# Mutations in a nanobody directed at a GIY-YIG nuclease

The starting design was a 119-residue nanobody set against a GIY-YIG nuclease family protein from Idiomarina sp. 29L, or possibly one domain of it.

Target sequence: MSWFVYILKCSDNTYYTGVTKDLKRRVEEHNGDDKKAAKYTKSRRPVCLFWSEPHESRSSACQREAAIKRMRRTEKVELASGV

Starting nanobody: QVKLEESGGGLVQAGRSLRLSCAASEHTFSIYAMGWFRQAPGKERESVAVITTNGGYTSYADSVKGRFTISRDNAKKTLYLQMNSLKPEDTAVYYCAAWSSRLGEWASWGQGTQVTVSS

Co-folded model of the target and the binder:
């Protein structure tokens, strides 16, 4: 239990999906570390945690990440609201 | 904040099975990823199993893979842990927890249920 899938909401109201072992650190990196932030989020700061999900393994988290990246915007919103 | 209550713990012989339940008090149970944790005396609490909101993804600690199964029934607002082939090393207080997707943390915890496995 040390892997997280996450969705960030960017300042332009788009979404970014990733996997990390440390949610707080990674969100801080996206917002404030020009070398460690993704290019996508760096140009769309500030970003905030929109949704996350814990996983016991990297493999499970990566499979979930891939599935979420294929979702439409409305599906991502529904995921976060549980409808 | 969802309220959680575990049940189903007890004393069992090694090799036997138990099924734990975790009842949720709120209609919003379906929005939470859920987990089972355990804490043995003198040890840190450890994750046992995690299940997604729709039940499509489950994951397990290596020590319980193949023996334990996490499941959920959103209509009944109940989380389950089926524990087969129990070992004395599984002796612990078992807790259910709900994940806050927005906060990125396990935000609600049950009070725990004792499982004791005798040799």
């Amino acid at each position: 239990m040390s892997w997280f899938v996450y969705i960030l909401k960017c300042s332009d109201n788009t979404y970014y999906t990733g996997v990390t072992k440390d949610l707080k650190r990674r969100v801080e990196e996206h917002n404030g570390d020009d070398k460690k932030a993704a290019k996508y989020t760096k140009s769309r700061r500030p970003v905030c945690l929109f949704w996350s999900e814990p996983h016991e393994s990297r493999s499970s988290a990566c499979q979930r990440e891939a599935a979420i990246k294929r979702m439409r915007r409305t599906e991502k919103v529904e995921l976060a609201s549980g409808v | 904040q969802v309220k959680l209550e575990e049940s189903g713990g007890g004393l069992v012989q090694a090799g036997r099975s138990l099924r734990l339940s975790c009842a949720a008090s709120e209609h919003t149970f379906s929005i939470y990823a859920m987990g089972w944790f355990r804490q043995a005396p003198g040890k840190e609490r450890e994750s046992v199993a995690v299940i997604t909101t729709n039940g499509g993804y489950t994951s397990y600690a290596d020590s319980v893979k193949g023996r334990f199964t996490i499941s959920r029934d959103n209509a009944k607002k109940t989380l389950y842990l089926q524990m087969n082939s129990l070992k004395p090393e599984d002796t612990a207080v078992y807790y259910c927890a709900a994940w806050s997707s927005r906060l990125g943390e396990w935000a609600s915890w049950g009070q725990g249920t004792q499982v004791t496995v005798s040799s």

Residues are numbered sequentially along each chain, not by an antibody scheme. All structures and binding effects were predicted from computer models, and none was measured.

The nanobody's CDR3 lay along a target strand, where binder Trp99 and Ser101 hydrogen-bonded to target Ser52. Binder Ser47 and Ser59 bonded to the target's loop residue Glu56, while CDR2 reached a helix and CDR1 touched the C-terminus. Each step mutated the best design so far, termed the parent sequence.

## Tyrosine in place of Arg102

Tyrosine in place of Arg102 appeared detrimental to predicted binding. The CDR3 arginine had grazed target Leu49 and Phe50, whereas tyrosine grazed only Leu49. Such faint contacts explained little, and the parent sequence was kept.

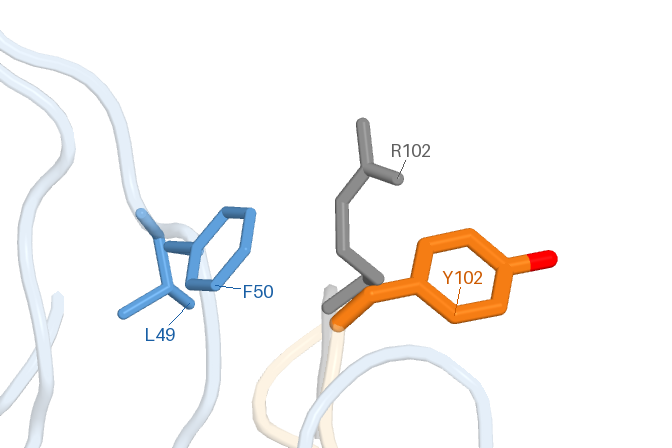
Tyrosine in place of Arg102 beside target Leu49 and Phe50, with the old side chain gray, the new one orange and target residues blue. The close-ups each come from a single predicted structure, whose polar contacts are dashed; the text goes by what most predictions agree on, which may be fewer bonds.

## Aspartate in place of Trp99

For aspartate in place of Trp99, the computed verdict was strongly unfavorable. Tryptophan had covered target Phe4, Leu23, Ser52, Glu53 and Pro54, but the discarded variant had no reliable placement. A small, charged side chain presumably could not cover this largely nonpolar patch.

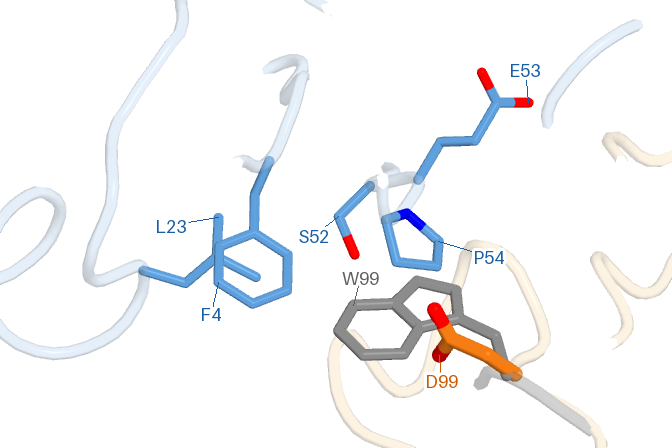
Aspartate in place of Trp99, laid onto the earlier pose, with target Phe4, Leu23, Ser52, Glu53 and Pro54.

## Histidine in place of Trp99 and tryptophan in place of Ser101

When these mutations were tried together, modelled binding dropped sharply. Both original residues had bonded to target Ser52, and serine had also rested on target Trp51. No convincing complex emerged, and neither mutation could be blamed individually. Both were dropped.

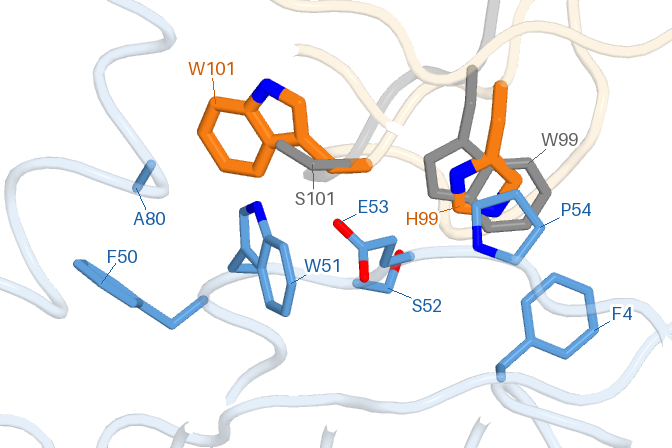
Histidine in place of Trp99 and tryptophan in place of Ser101, near target Phe4 and Phe50 through Pro54.

## Tyrosine in place of Ile31 and glutamine in place of Tyr57

This pair strengthened the predicted interaction and entered the parent sequence. In CDR1, tyrosine extended isoleucine's contact with target Gly82 to Val83. In CDR2, glutamine lost target His55, kept Gln63 and Arg64, and hydrogen-bonded to Ser60. A flexible amide may have suited that polar helix, although the gain belonged to the pair.

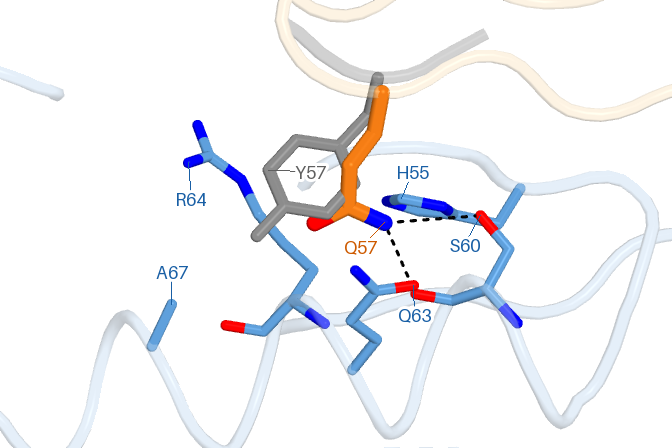
Glutamine in place of Tyr57, with target His55, Ser60, Gln63, Arg64 and Ala67.

## Leucine in place of Ser101 and tyrosine in place of Arg102

Upon these mutations, the complex was predicted to form far less readily, and they were discarded. Serine had bonded to target Ser52, while arginine had only skimmed the target. The variant could not be placed confidently. Tyrosine had been unfavorable alone, and leucine may have compounded the loss.

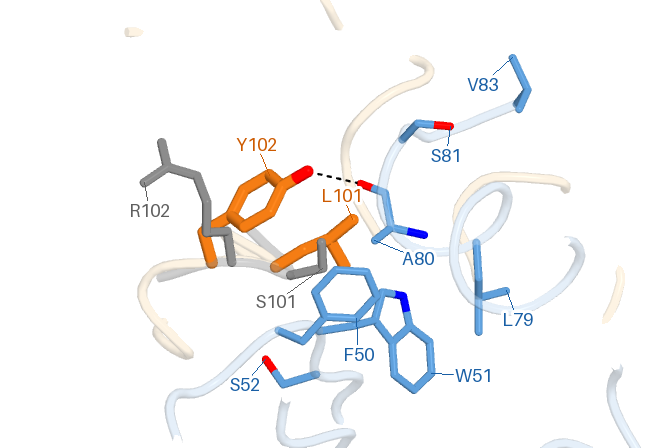
Leucine in place of Ser101 and tyrosine in place of Arg102, near target Phe50, Trp51, Ser52 and Val83.

## Histidine in place of Gly104

Histidine in place of Gly104 probably made a better binder, by prediction, and was carried forward. Glycine had scarcely reached the target, whereas the ring packed against target Leu49, Trp51 and Ser52 and hydrogen-bonded to Ser52. Binder Tyr31 and Thr53 gained bonds to target Glu78 and Arg64, respectively. Filling unused space with a polar ring apparently outweighed the loss of binder Ser101's bonds to the strand.

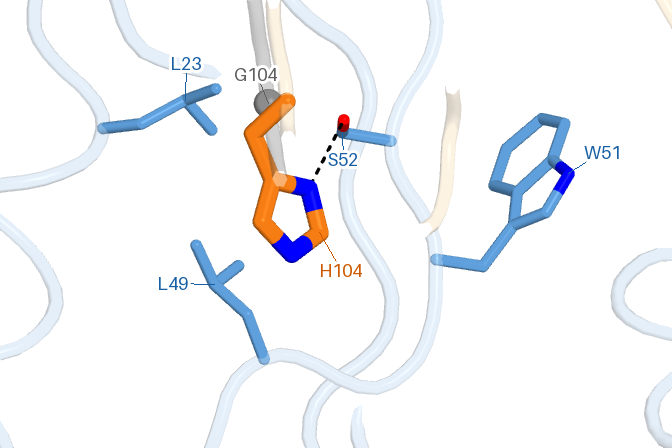
Histidine in place of Gly104, with target Leu23, Leu49, Trp51 and Ser52.

## Tryptophan in place of Val50 and tyrosine in place of Trp99

These mutations appeared severely detrimental to predicted binding and were dropped. Both original residues had packed on target Pro54, and the variant found no dependable pose. Crowding at binder position 50, loss of the indole at 99, or both could have been responsible.

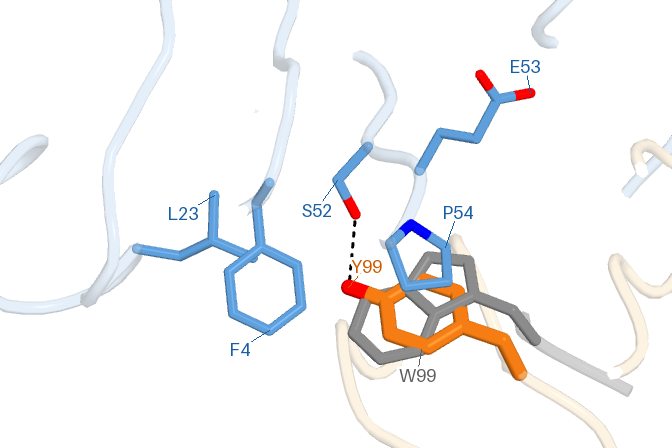
Tyrosine in place of Trp99, with target Phe4, Leu23, Ser52, Glu53 and Pro54.

## Arginine in place of Tyr31

For arginine in place of Tyr31, the computed verdict was neutral, so tyrosine stayed. Its hydrogen bonds to target Glu78 and Ser81 disappeared, leaving only packing on Val83. A new backbone bond between binder Ser101 and target Val83 may have compensated.

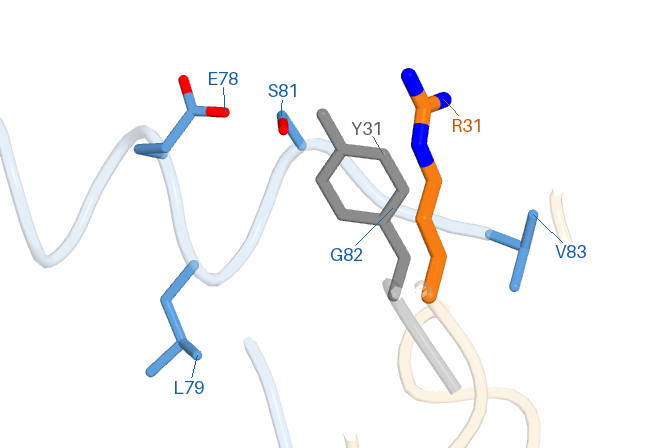
Arginine in place of Tyr31, with target Glu78, Leu79, Ser81, Gly82 and Val83.

## Aspartate in place of Ser101 and phenylalanine in place of His104

With this pair, modelled binding fell steeply, and it was rejected. Both original residues had rested on target Trp51, but the variant had no credible pose. Phenylalanine could not reproduce histidine's bond to target Ser52, and aspartate added charge near an aromatic surface. Either might have mattered.

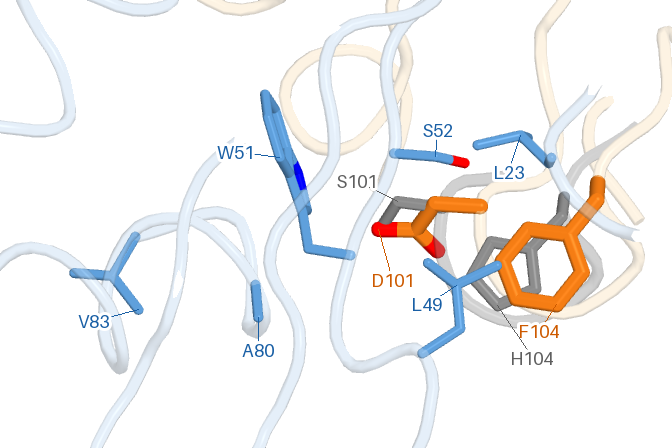
Aspartate in place of Ser101 and phenylalanine in place of His104, near target Leu49, Trp51 and Ser52.

## Phenylalanine in place of Tyr32 and threonine in place of Ser59

These conservative mutations greatly weakened the predicted interaction and were not kept. Phenylalanine still touched target Val83, and threonine retained the bond to target Glu56's backbone while adding contact with Ser60. The contacts did not explain the loss.

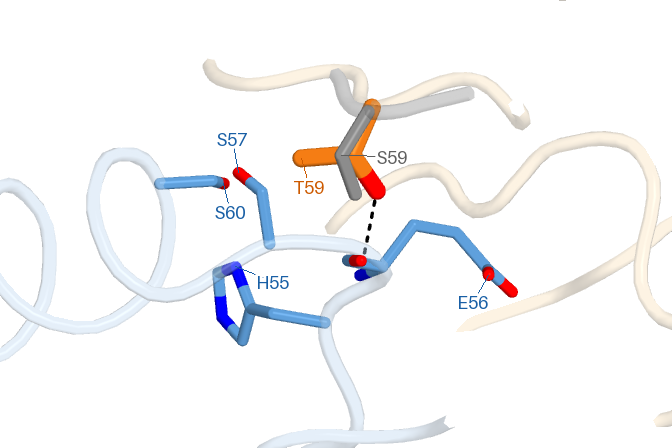
Threonine in place of Ser59, with target His55, Glu56, Ser57 and Ser60.

## Methionine in place of Ser100

With methionine in place of Ser100, the complex was expected to form much less readily, so serine remained. Serine had brushed target Val83, whereas methionine found no stable partner. Contacts shifted elsewhere, suggesting that the longer side chain disturbed the seating of CDR3.

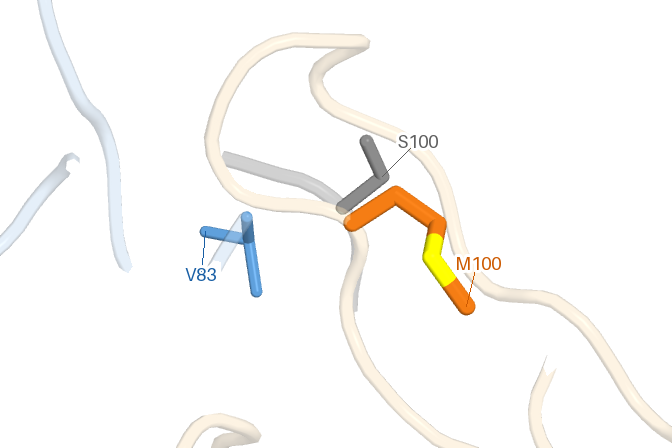
Methionine in place of Ser100, with target Val83.

## Methionine in place of Tyr32 and threonine in place of Gln57

This pair probably made a much worse binder, according to the model, and was discarded. Methionine lost tyrosine's contact with target Val83, and the shorter threonine only skimmed target Gln63 and Arg64, where glutamine had packed. Binder Thr53 also lost its bond to Arg64. Loosening at either site could have contributed.

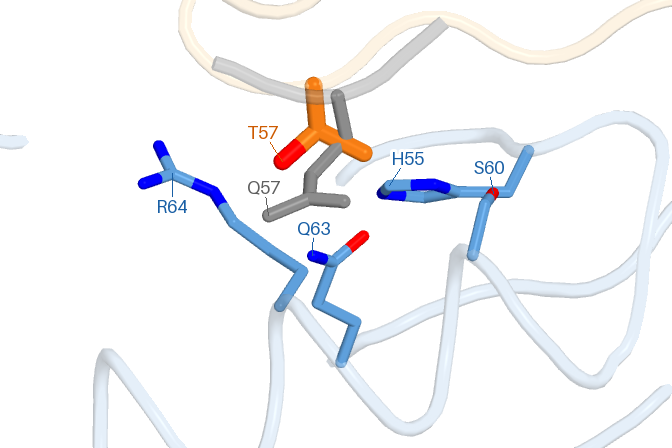
Threonine in place of Gln57, with target His55, Ser60, Gln63 and Arg64.

## Threonine in place of Val50 and lysine in place of Arg102

These mutations appeared highly detrimental to predicted binding and were dropped. Lysine kept arginine's contact with target Val83 and added a backbone bond. Threonine kept target Glu56 but lost Pro54, and binder Thr53 again released target Arg64. A hydroxyl may have suited the proline less than valine's methyl did, though this was not tested alone.

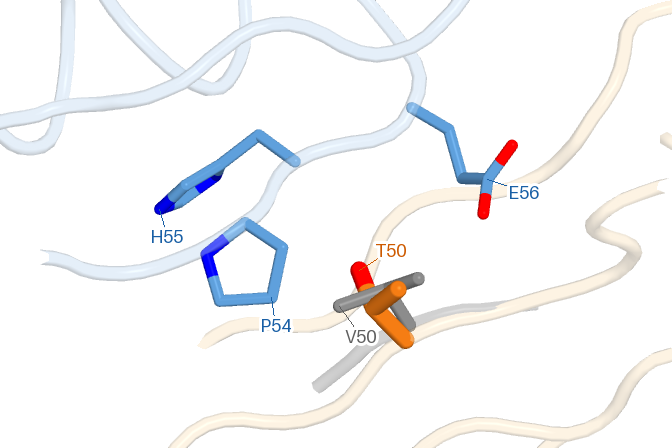
Threonine in place of Val50, with target Pro54, His55 and Glu56.

## Serine in place of Thr52

For serine in place of binder Thr52, the computed verdict was favorable, and it joined the parent sequence. Serine gave up packing on target Glu53 but kept Arg64. Binder Thr53 gained a backbone hydrogen bond to Glu53, and binder Thr28 reached target Gly82. Removing a methyl group perhaps let CDR2 settle closer to the strand.

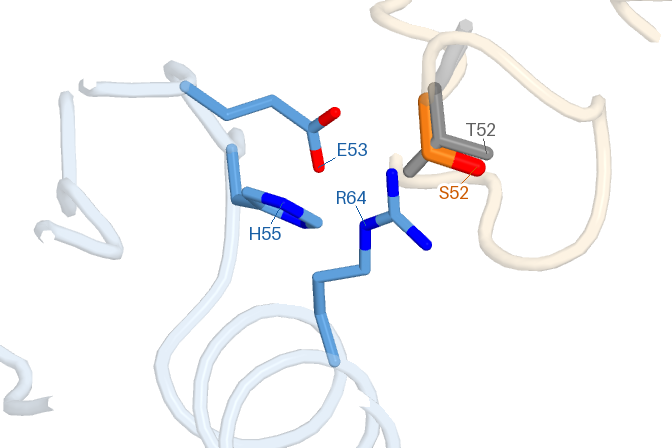
Serine in place of Thr52, with target Glu53, His55 and Arg64.

## Glutamine in place of Ser101

When glutamine was tried in place of Ser101, modelled binding held steady, and serine was retained. Glutamine preserved contact with target Trp51, added Val83 and bonded to the backbone of Ser52. The position thus accepted a longer polar residue, but the extra contacts brought no evident gain.

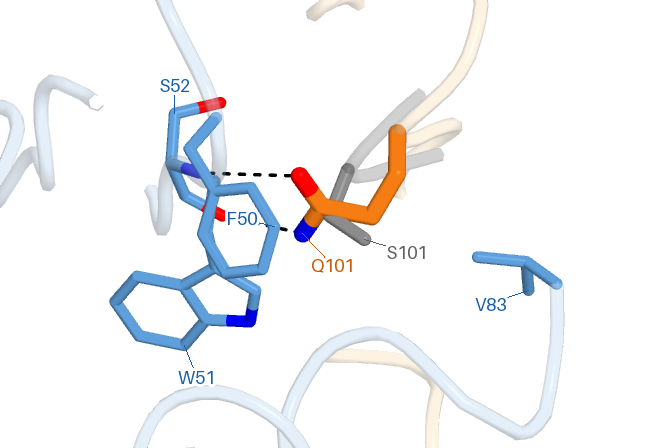
Glutamine in place of Ser101, with target Phe50, Trp51, Ser52 and Val83.

## Leucine in place of Tyr31

Leucine in place of Tyr31 left the predicted interaction essentially unchanged and was not adopted. Tyrosine had bonded to target Glu78 and packed on Leu79, Ser81 and Gly82, whereas leucine touched only Val83. As with arginine, new CDR3 bonds to target Val83 may have offset the loss.

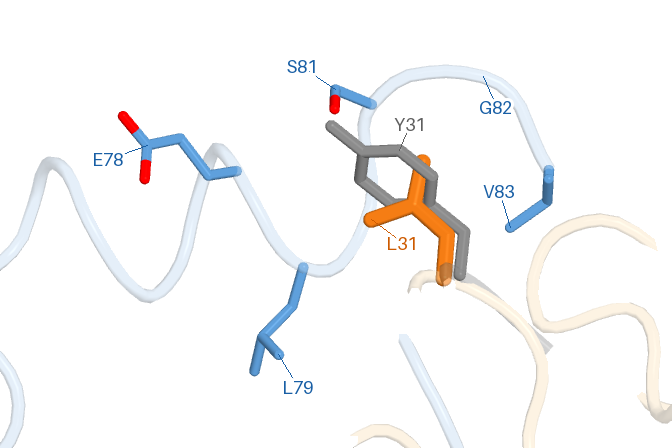
Leucine in place of Tyr31, with target Glu78, Leu79, Ser81, Gly82 and Val83.

## Isoleucine in place of Thr53

With isoleucine in place of Thr53, the complex was predicted to form far less readily, so threonine stayed. Isoleucine kept the backbone bond to target Glu53 and touched Trp51, but lost the bond to Arg64, and CDR1 shed contacts too. Threonine's hydroxyl was probably a better partner for that arginine.

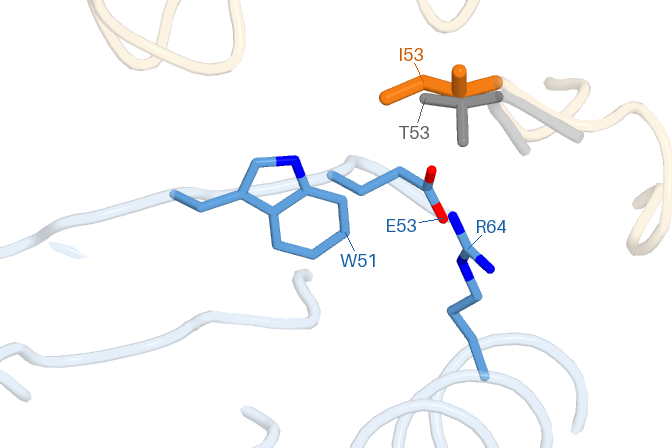
Isoleucine in place of Thr53, with target Trp51, Glu53 and Arg64.

## The final design and the target's preferences

The best design carried tyrosine in place of Ile31, serine in place of Thr52, glutamine in place of Tyr57 and histidine in place of Gly104. Its interface was confidently modelled, and its predicted binding far exceeded that of the starting design.

Final nanobody: QVKLEESGGGLVQAGRSLRLSCAASEHTFSYYAMGWFRQAPGKERESVAVISTNGGQTSYADSVKGRFTISRDNAKKTLYLQMNSLKPEDTAVYYCAAWSSRLHEWASWGQGTQVTVSS

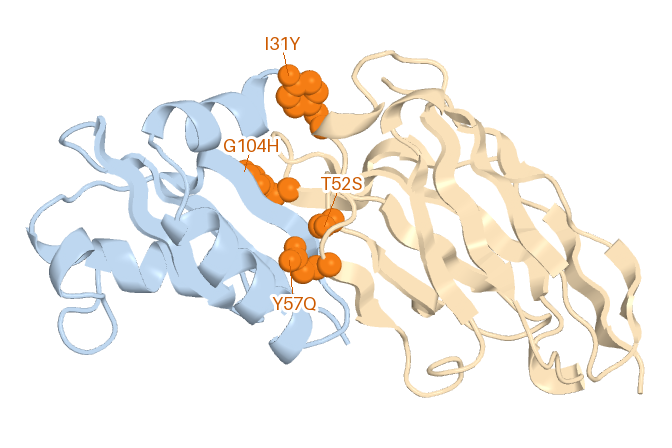
The final complex, with the target pale blue, the binder pale orange and side chains differing from the start as orange spheres.

The predictions favored an interface centered on the target strand from Leu49 to Pro54, with ring side chains that both packed and hydrogen-bonded to target Ser52: tryptophan at binder position 99 and histidine at 104. Near target Arg64, they favored a small serine at binder position 52 and threonine's hydroxyl at 53. Binder Tyr32, Val50, Gln57 and Ser59 were also best retained, although each was varied only within a pair. Binder position 31 accepted tyrosine, arginine or leucine, and 101 accepted serine or glutamine.

The predictions argued against replacing binder Trp99, and against isoleucine at 53, methionine at 100 and tyrosine at 102. Additional contacts alone did not ensure better predicted binding.